# Designing a minibinder against competence protein ComGD

The target was competence protein ComGD from Lentilactobacillus farraginis.

Target sequence: MLFLMAYLFLEGITFDWHAQTVAQTQLNILKNQPNKLKRICDKQTYNQIRKARQIKLSFTTDNQGGSGIAYYPAKINHSKYYGITLKINSEIPTKFTLVRIRYFGKH

Starting minibinder: SMERAAELALELAGRDVRVELSNGRSARISRDSSGRYVLELTRVIRSSSSSFSYSRTHRVVTDDLRSKIEMHLPPRSEELLRALEREKRRLQ

Backbone model:
């Protein structure tokens, strides 16, 4: 009983933690690849990422996506709100590709 | 469209509505005692081999319901719109 409840809870947390880790890693790589970064960002987001010395991505909710997409409202560098879209390439093993970052402001 | 979904959510917020979305998700739109909007986003995760389930709810309180819907629900704009339209008809 307790193992099943813990398993369901941990599975949800593990999925979101893995998504955040992949998004963080891919964004660190893309920060130094301006042509690729432009393809996934609006202009505001692109400028903020390029000028920042380091990037810290923090999801503010669990996954709000569906049907092959993971979506997270997020903060970057503890400032301003963004929407993070990941494609789910595979579920077993879970694989993600960061495909869009959209700017939402202060909220 | 998301704009139309947000407009309908604002119209219905005074009625404290809950709508079902896909994949065990639901949205509740209401107002608190001070008149601010409350958006509650719930996901229910069910075991396939038992009767156990658990849910997570993210609660957003805001003066700007439109912006919070736009930030939190972009992947689900059409299903949100359809669910809110259904709920509006039910309440008439």
């Amino acid at each position: 009983m307790l193992f099943l409840m813990a398993y369901l809870f941990l599975e949800g947390i593990t999925f979101d933690w893995h998504a955040q880790t992949v998004a963080q890693t891919q964004l660190n790589i893309l920060k130094n690849q301006p042509n690729k970064l432009k393809r996934i960002c609006d202009k505001q987001t692109y400028n903020q990422i390029r000028k920042a010395r380091q990037i810290k991505l923090s999801f503010t909710t669990d996954n709000q996506g569906g049907s092959g997409i993971a979506y997270y409202p997020a903060k970057i560098n503890h400032s301003k709100y963004y929407g993070i879209t990941l494609k789910i390439n595979s579920e077993i093993p879970t694989k993600f590709t960061l495909v869009r970052i959209r700017y939402f402001g202060k909220h | 469209s998301m704009e139309r979904a947000a407009e309908l959510a604002l119209e219905l917020a005074g009625r404290d509505v809950r709508v079902e979305l896909s994949n065990g998700r639901s949205a509740r739109i209401s107002r608190d005692s001070s008149g601010r909007y409350v958006l509650e986003l719930t996901r229910v995760i069910r075991s396939s081999s038992s009767s156990f389930s658990y849910s997570r709810t993210h609660r957003v309180v805001t003066d700007d319901l439109r912006s919070k819907i736009e930030m939190h629900l972009p992947p689900r704009s059409e299903e949100l719109l359809r669910a809110l339209e259904r709920e509006k008809r039910r309440l008439q």

All structures here are computed models, and every statement about binding is a prediction drawn from the modeled interface, not a measurement.

## Step 1: R56G

In the starting design, which served as the first reference, R56 on the binder's fourth strand formed a salt bridge with target D16. Substituting glycine decreased predicted affinity. G56 made no lasting contact, so the cost may reflect the lost charge pair, a more flexible strand, or both.

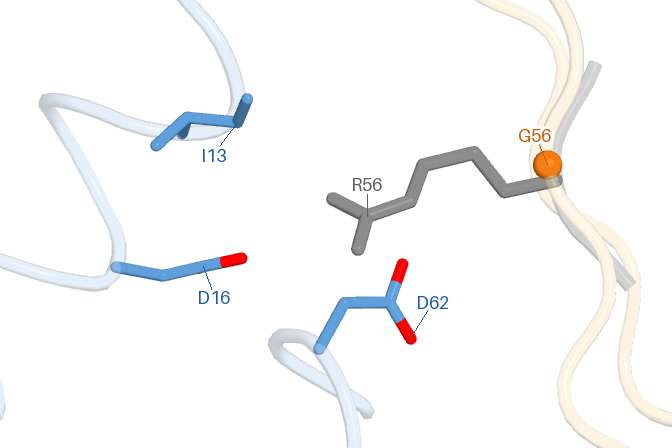
R56G is shown near target I13, D16 and D62, with the old side chain in gray, the new residue in orange and target residues in blue. Dashes in these pictures mark polar contacts in a single prediction; the text counts only contacts that most of the models share.

## Step 2: R43I

Binder R43, on the third strand, only grazed target D62. The isoleucine variant was a far poorer predicted binder and could not be placed reliably on the target. So faint a contact does not explain the size of the loss, although a long cation may suit an acidic neighbor better than a branched hydrocarbon does.

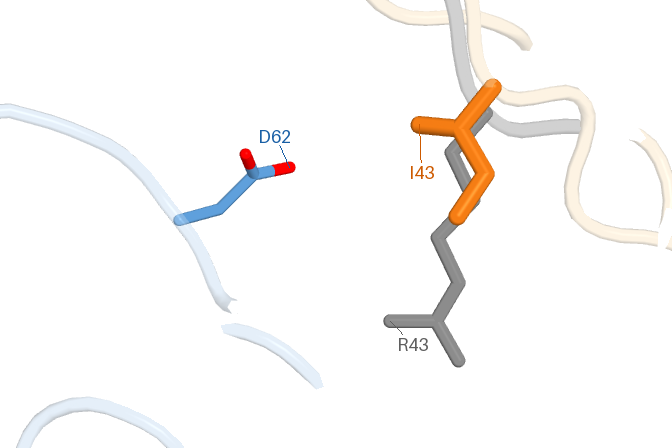
R43I is shown with target D62.

## Step 3: H58A

On the binder's fourth strand, H58 rested against target T61. Shortening it to alanine was expected to hurt binding. A58 made no steady contact, and a new hydrogen bond from binder R25 to the backbone of target G65 did not compensate. The histidine ring probably supplied packing surface that a methyl group could not.

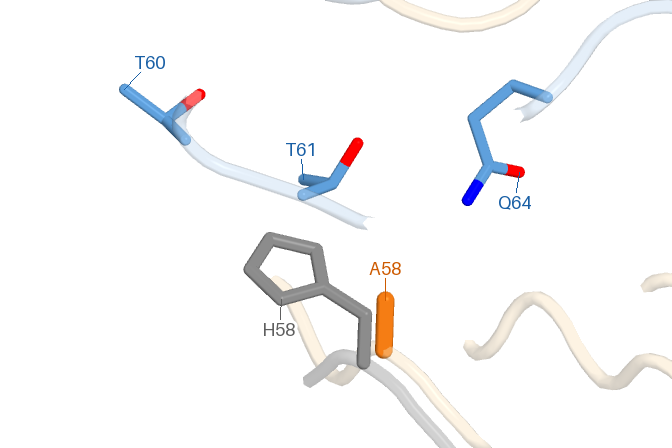
H58A is shown with target T60, T61 and Q64.

## Step 4: K68D

K68, in the binder's second helix, lay against H107, the target's C-terminal residue. Reversing its charge with aspartate left predicted affinity about the same. The shorter D68 scarcely reached that histidine, while binder I45 gained contact with target L8. A positive charge thus seemed unnecessary at position 68.

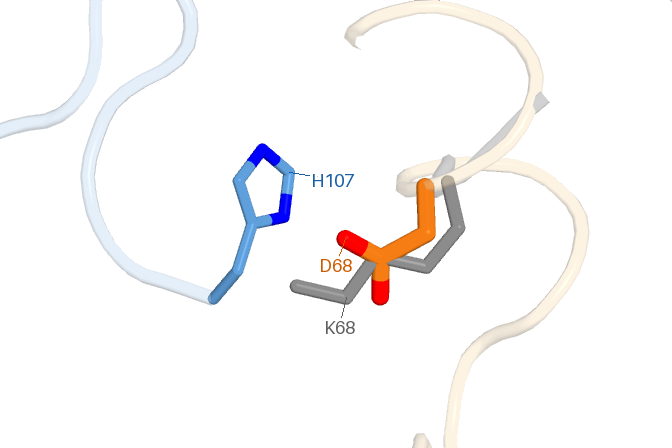
K68D is shown with target H107.

## Step 5: R25F/H58N/K68Y

R25, on the binder's second strand, hydrogen-bonded to the backbone of target N63 and leaned on Q64. It was replaced along with binder H58 and K68, the partners of target T61 and H107. The combination was predicted to be severely damaging, and no dependable binding mode emerged. Phenylalanine cannot donate arginine's hydrogen bond and asparagine is smaller than histidine, but no single substitution could be blamed.

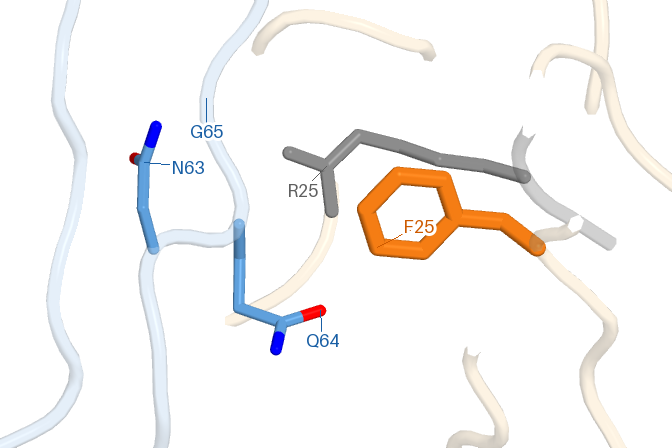
R25F is shown with target N63, Q64 and G65.

## Step 6: R31K/S49R/K68F

Binder R31, on the second strand, and S49, in a loop, had no persistent target contacts, whereas K68 touched target H107. With all three replaced, predicted affinity fell sharply and the arrangement of the complex became uncertain. As in step 5, an aromatic residue occupied position 68, which suggested a poor fit there without establishing it.

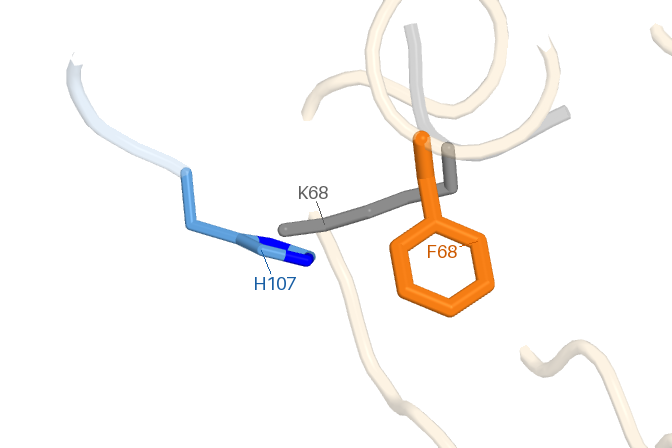
K68F is shown with target H107.

## Step 7: S67K

S67, in the binder's second helix, formed a hydrogen bond with target H107. Lysine was predicted to be tolerated, with little net change. K67 merely brushed target F104 and H107, and binder I45 picked up contact with target L8. The serine's hydrogen bond was apparently dispensable.

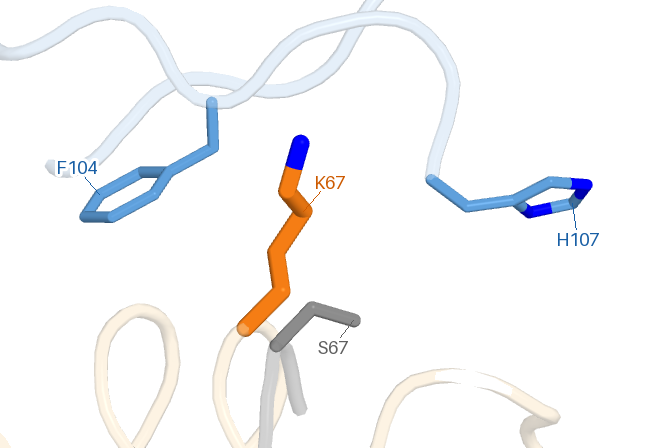
S67K is shown with target F104 and H107.

## Step 8: P74D

In the loop after the binder's second helix, P74 sat against target Y71. The aspartate variant was predicted to bind much more tightly and became the reference.

D74 kept the contact with target Y71, added packing against F104, and formed salt bridges with R100 and R102. Elsewhere, binder R25 gained a hydrogen bond to the backbone of target G65, while binder P75 lost contact with that glycine. Charge complementarity was the likely source of the gain: a carboxylate could engage neighboring arginines on the target's sheet, to which proline offered no polar partner.

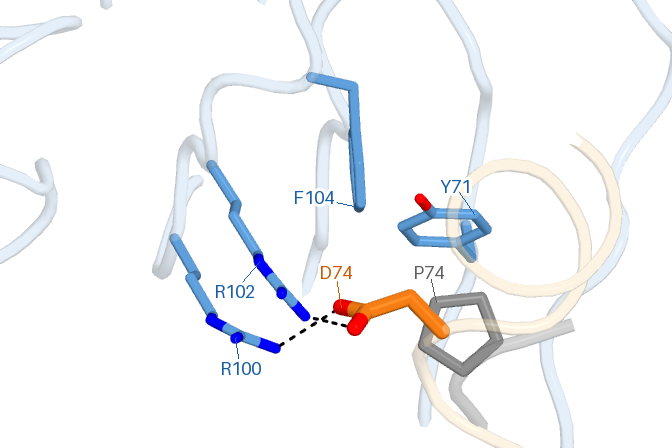
P74D is shown with target Y71, R100, R102 and F104.

## Step 9: R56P

In the new reference, binder R56 paired with target D16 and also lay against D62. Proline made little difference to predicted affinity. P56 only skimmed target F9, and binder F52 and Y54 lost packing on target L4 and F9. Binder R25 also lost its bond to target G65, but binder L41, D74 and R76 gained packing on target Q64, R102 and G65, respectively.

The salt bridge to D16 was therefore not essential here. The contrast with step 1 could reflect proline's rigidity or the added support from binder D74.

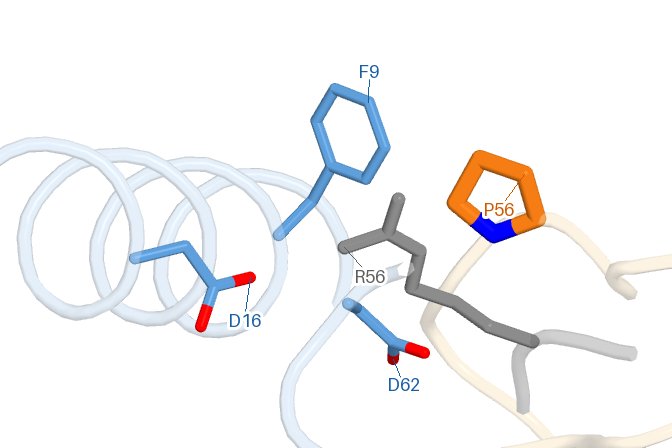
R56P is shown with target F9, D16 and D62.

## Step 10: I45Q

I45, on the binder's third strand, made a nonpolar contact with target L8. With glutamine there, the design was predicted to bind more weakly. Q45 made only glancing contact with target L8 and G12, and binder R25 shifted a backbone hydrogen bond from target N63 to Q64.

Binder D74 also lost its salt bridge to target R102 and its packing on F104, while binder R76 approached the like-charged target R100. These distant disturbances may have mattered more than placing an amide beside a leucine.

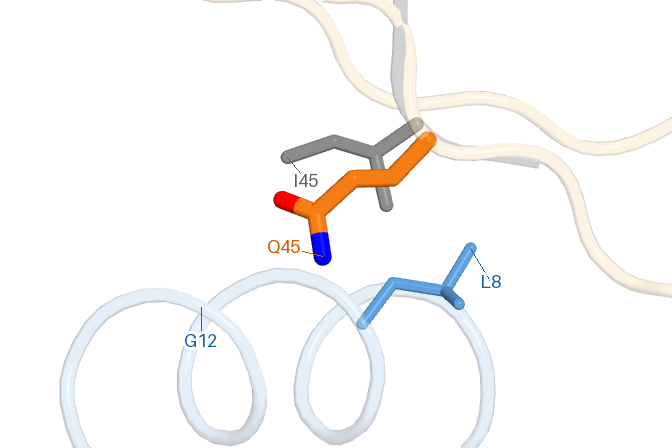
I45Q is shown with target L8 and G12.

## Step 11: R25Y/R46Y/D74G

Binder R25 bonded to the backbone of target N63 and G65, R46 on the third strand had no stable partner, and D74 engaged target Y71, R100, R102 and F104. Replacing all three greatly decreased predicted affinity and left no credible docked structure. Given step 8, removal of the carboxylate was a plausible cause, though the two tyrosines may have contributed.

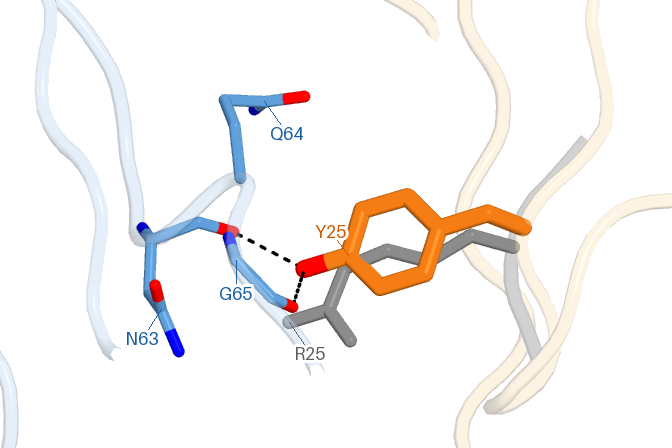
R25Y is shown with target N63, Q64 and G65.

## Step 12: S47F/F52A/H72S

The binder's loop residue S47 lightly touched target L4 and L8, and F52, also in a loop, lay on target M1 and L4. H72, in the binder's second helix, rested on target P73. The triple substitution was expected to hurt binding badly.

F47 packed against target L4, Y7 and L8, but A52 retained only L4, and S72 just brushed target Q64, Y71 and P73. Binder K68 also lost its packing on target H107. New hydrophobic contact near the target's N-terminus apparently could not offset these losses, whose separate costs remained unknown.

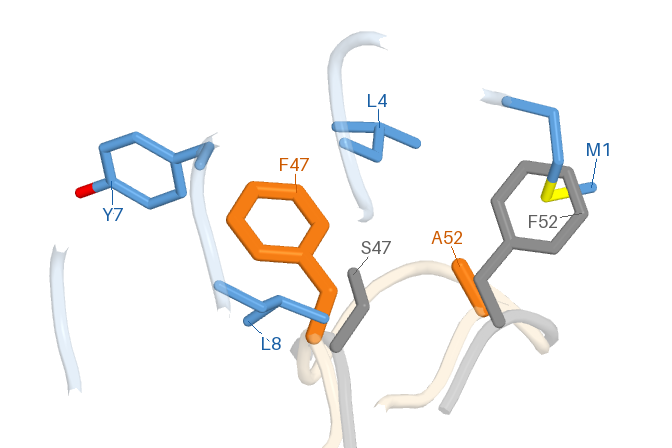
F52A and S47F are shown with target M1, L4, Y7 and L8.

## Step 13: S47G

Binder S47, with its marginal contacts to target L4 and L8, was next changed alone to glycine. Predicted affinity was essentially unaltered. G47 remained in faint contact with target L8, suggesting that the serine hydroxyl contributed little beside these nonpolar residues.

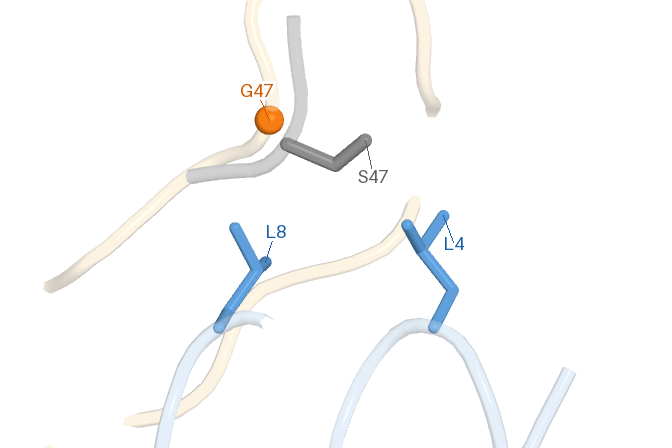
S47G is shown with target L4 and L8.

## Step 14: E70F

E70, in the binder's second helix, was in slight contact with target F104. Phenylalanine produced a much poorer predicted binder. Yet F70 packed against target F104, binder R56 gained a salt bridge with target D62, and binder D74 added packing on target R102. These contacts do not account for the loss. One possibility is that glutamate's negative charge suited this arginine-bearing face of the target.

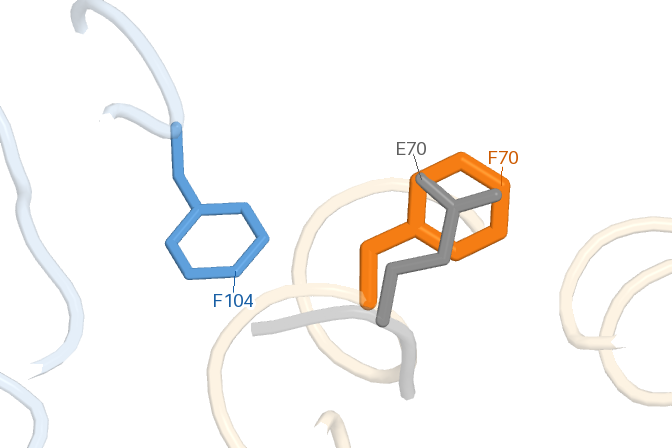
E70F is shown with target F104.

## Step 15: K68E

In the reference, binder K68 both packed against and hydrogen-bonded to target H107. Glutamate increased predicted affinity, and the substitution was carried forward alongside P74D.

E68 kept the packing, and binder S67 gained a backbone hydrogen bond with the same histidine. Glutamate may have combined a suitable charge with enough length to stay against the ring. The shorter aspartate had scarcely reached it in step 4, although that comparison was made before P74D was present.

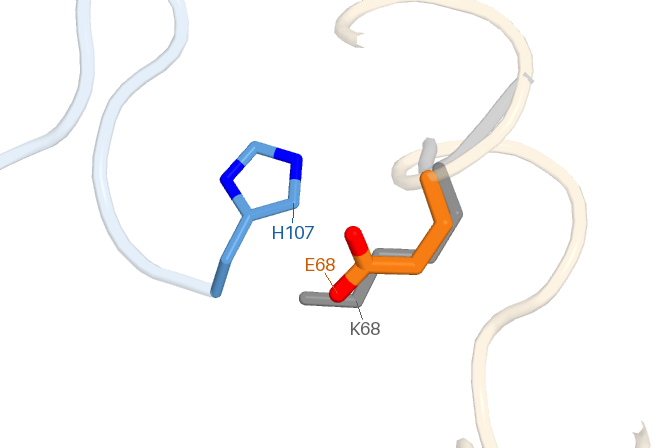
K68E is shown with target H107.

## Step 16: R43Y/E68M/E70W

Binder R43 and E70 lay at the fringes of target D62 and F104, respectively, while E68 packed on target H107. Exchanging these charged residues for uncharged ones was predicted to be highly damaging.

Y43 only grazed target Q64, M68 had no steady partner, and W70 lay against target F104. Binder S67 lost its backbone bond to target H107, binder M71 lost its packing there, and binder R25 lost its packing on target Q64. The result echoed the single substitutions at positions 43 and 70, and the weakened hold on H107 may have added to the cost.

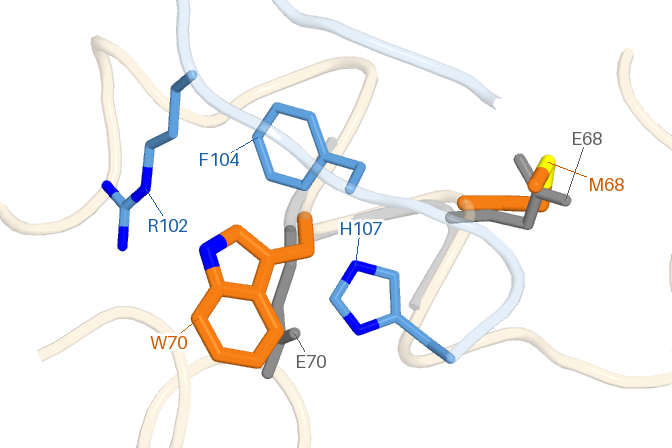
E70W and E68M are shown with target R102, F104 and H107.

## Step 17: R25L/I45V/Y54W

Binder R25 bonded to the backbone of target N63 and G65 and leaned on Q64. Binder I45 touched target L8, and Y54, on the fourth strand, packed against target L8 and F9. Together, the three substitutions were predicted to be advantageous, and all entered the reference.

L25 barely reached target Q64, and neither V45 nor W54 held a steady contact. Instead, binder N23 and R43 formed hydrogen bonds to the backbone of target G65 and N63, respectively, and binder R76 packed on G65. The gain may have come from this reorganization around the target loop, but it could not be assigned to one substitution.

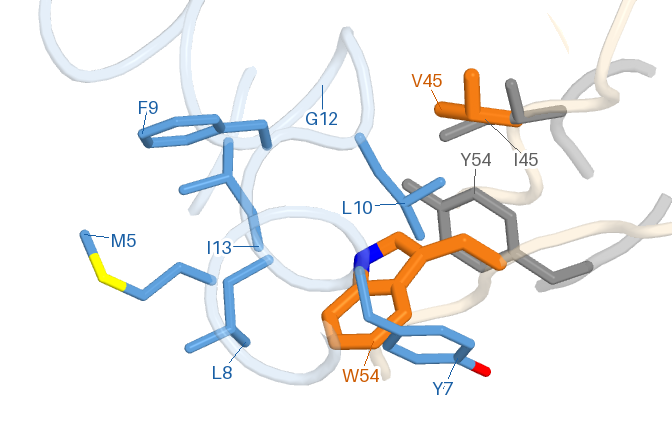
Y54W and I45V are shown with target M5, Y7, L8, F9, L10, G12 and I13.

## Step 18: L25H

Binder L25 had only a weak contact with target Q64. Histidine in its place lowered predicted affinity. H25 packed more fully against that glutamine, but binder R43 lost its hydrogen bond to the backbone of target N63. The ring may have altered the fit of the loop at the expense of a more useful interaction.

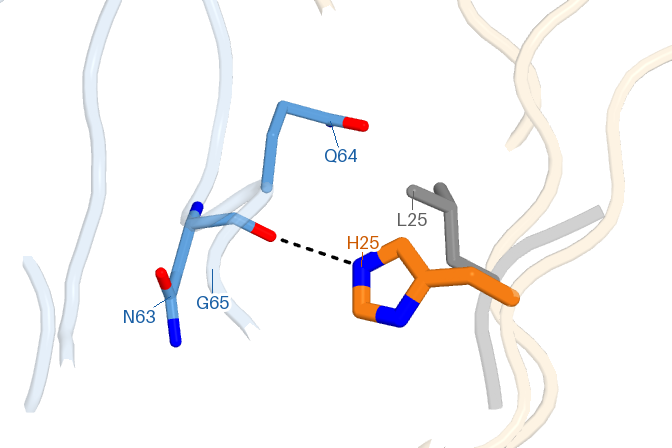
L25H is shown with target N63, Q64 and G65.

## Step 19: F52L

In this reference, the binder's loop residue F52 had no consistent target contact. Leucine was predicted to be neutral and was not retained. L52 packed against target M1 and L4, and binder W54 gained contact with target F9. Extra packing on this N-terminal segment seemed to count for little.

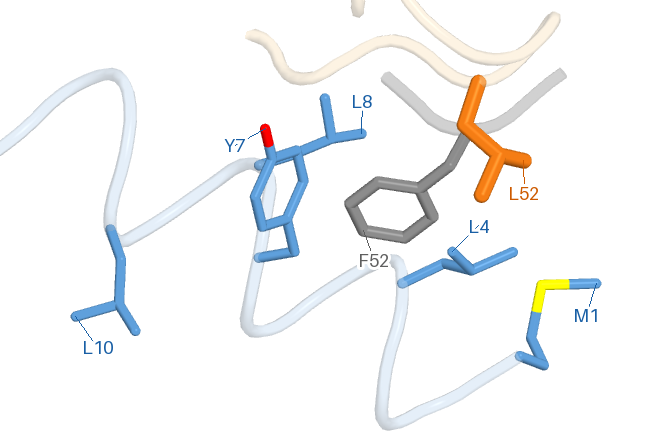
F52L is shown with target M1, L4, Y7, L8 and L10.

## The final design

The best design was the reference from step 17, carrying R25L/I45V/Y54W/K68E/P74D. It was predicted to bind far more tightly than the starting minibinder, with a confidently modeled interface.

Final sequence: SMERAAELALELAGRDVRVELSNGLSARISRDSSGRYVLELTRVVRSSSSSFSWSRTHRVVTDDLRSEIEMHLDPRSEELLRALEREKRRLQ

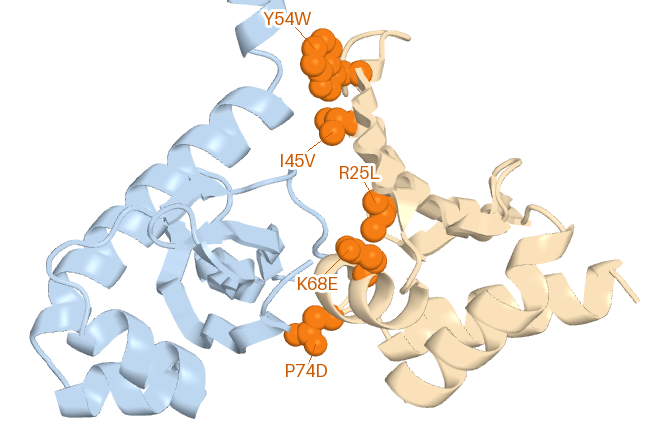
The final complex is shown with the target in pale blue, the binder in pale orange and the side chains that differ from the start as orange spheres.

## What the target wants from a binder

Above all, the predictions favored an acidic residue at binder position 74, where aspartate paired with target R100 and R102 and packed against Y71 and F104. Beside it, the hydrophobic binder M71, which was never varied, lay on target P73, Y81, F104 and H107 and made a backbone hydrogen bond to Y71. Binder H72 covered target P73, and binder P75 met target I69 and Y71. At binder position 68, glutamate was preferred to lysine against target H107.

Along the target loop from T60 to G66, the models favored hydrogen bonds to the backbone, supplied by binder N23, R43 and R76. Binder H58 provided useful packing on target T61, and binder R56 rested on target D62, although proline was tolerated in its place. The target's N-terminal segment made no steady contacts in the final complex.

The predictions argued against isoleucine at binder position 43, alanine at 58, glycine at 56 and glutamine at 45. They also disfavored aromatic rings at positions 25 and 70 and, less certainly, at 68. Added packing alone was a poor guide, since the predicted gains accompanied matched charges and hydrogen bonds to the target's loop and C-terminal histidine.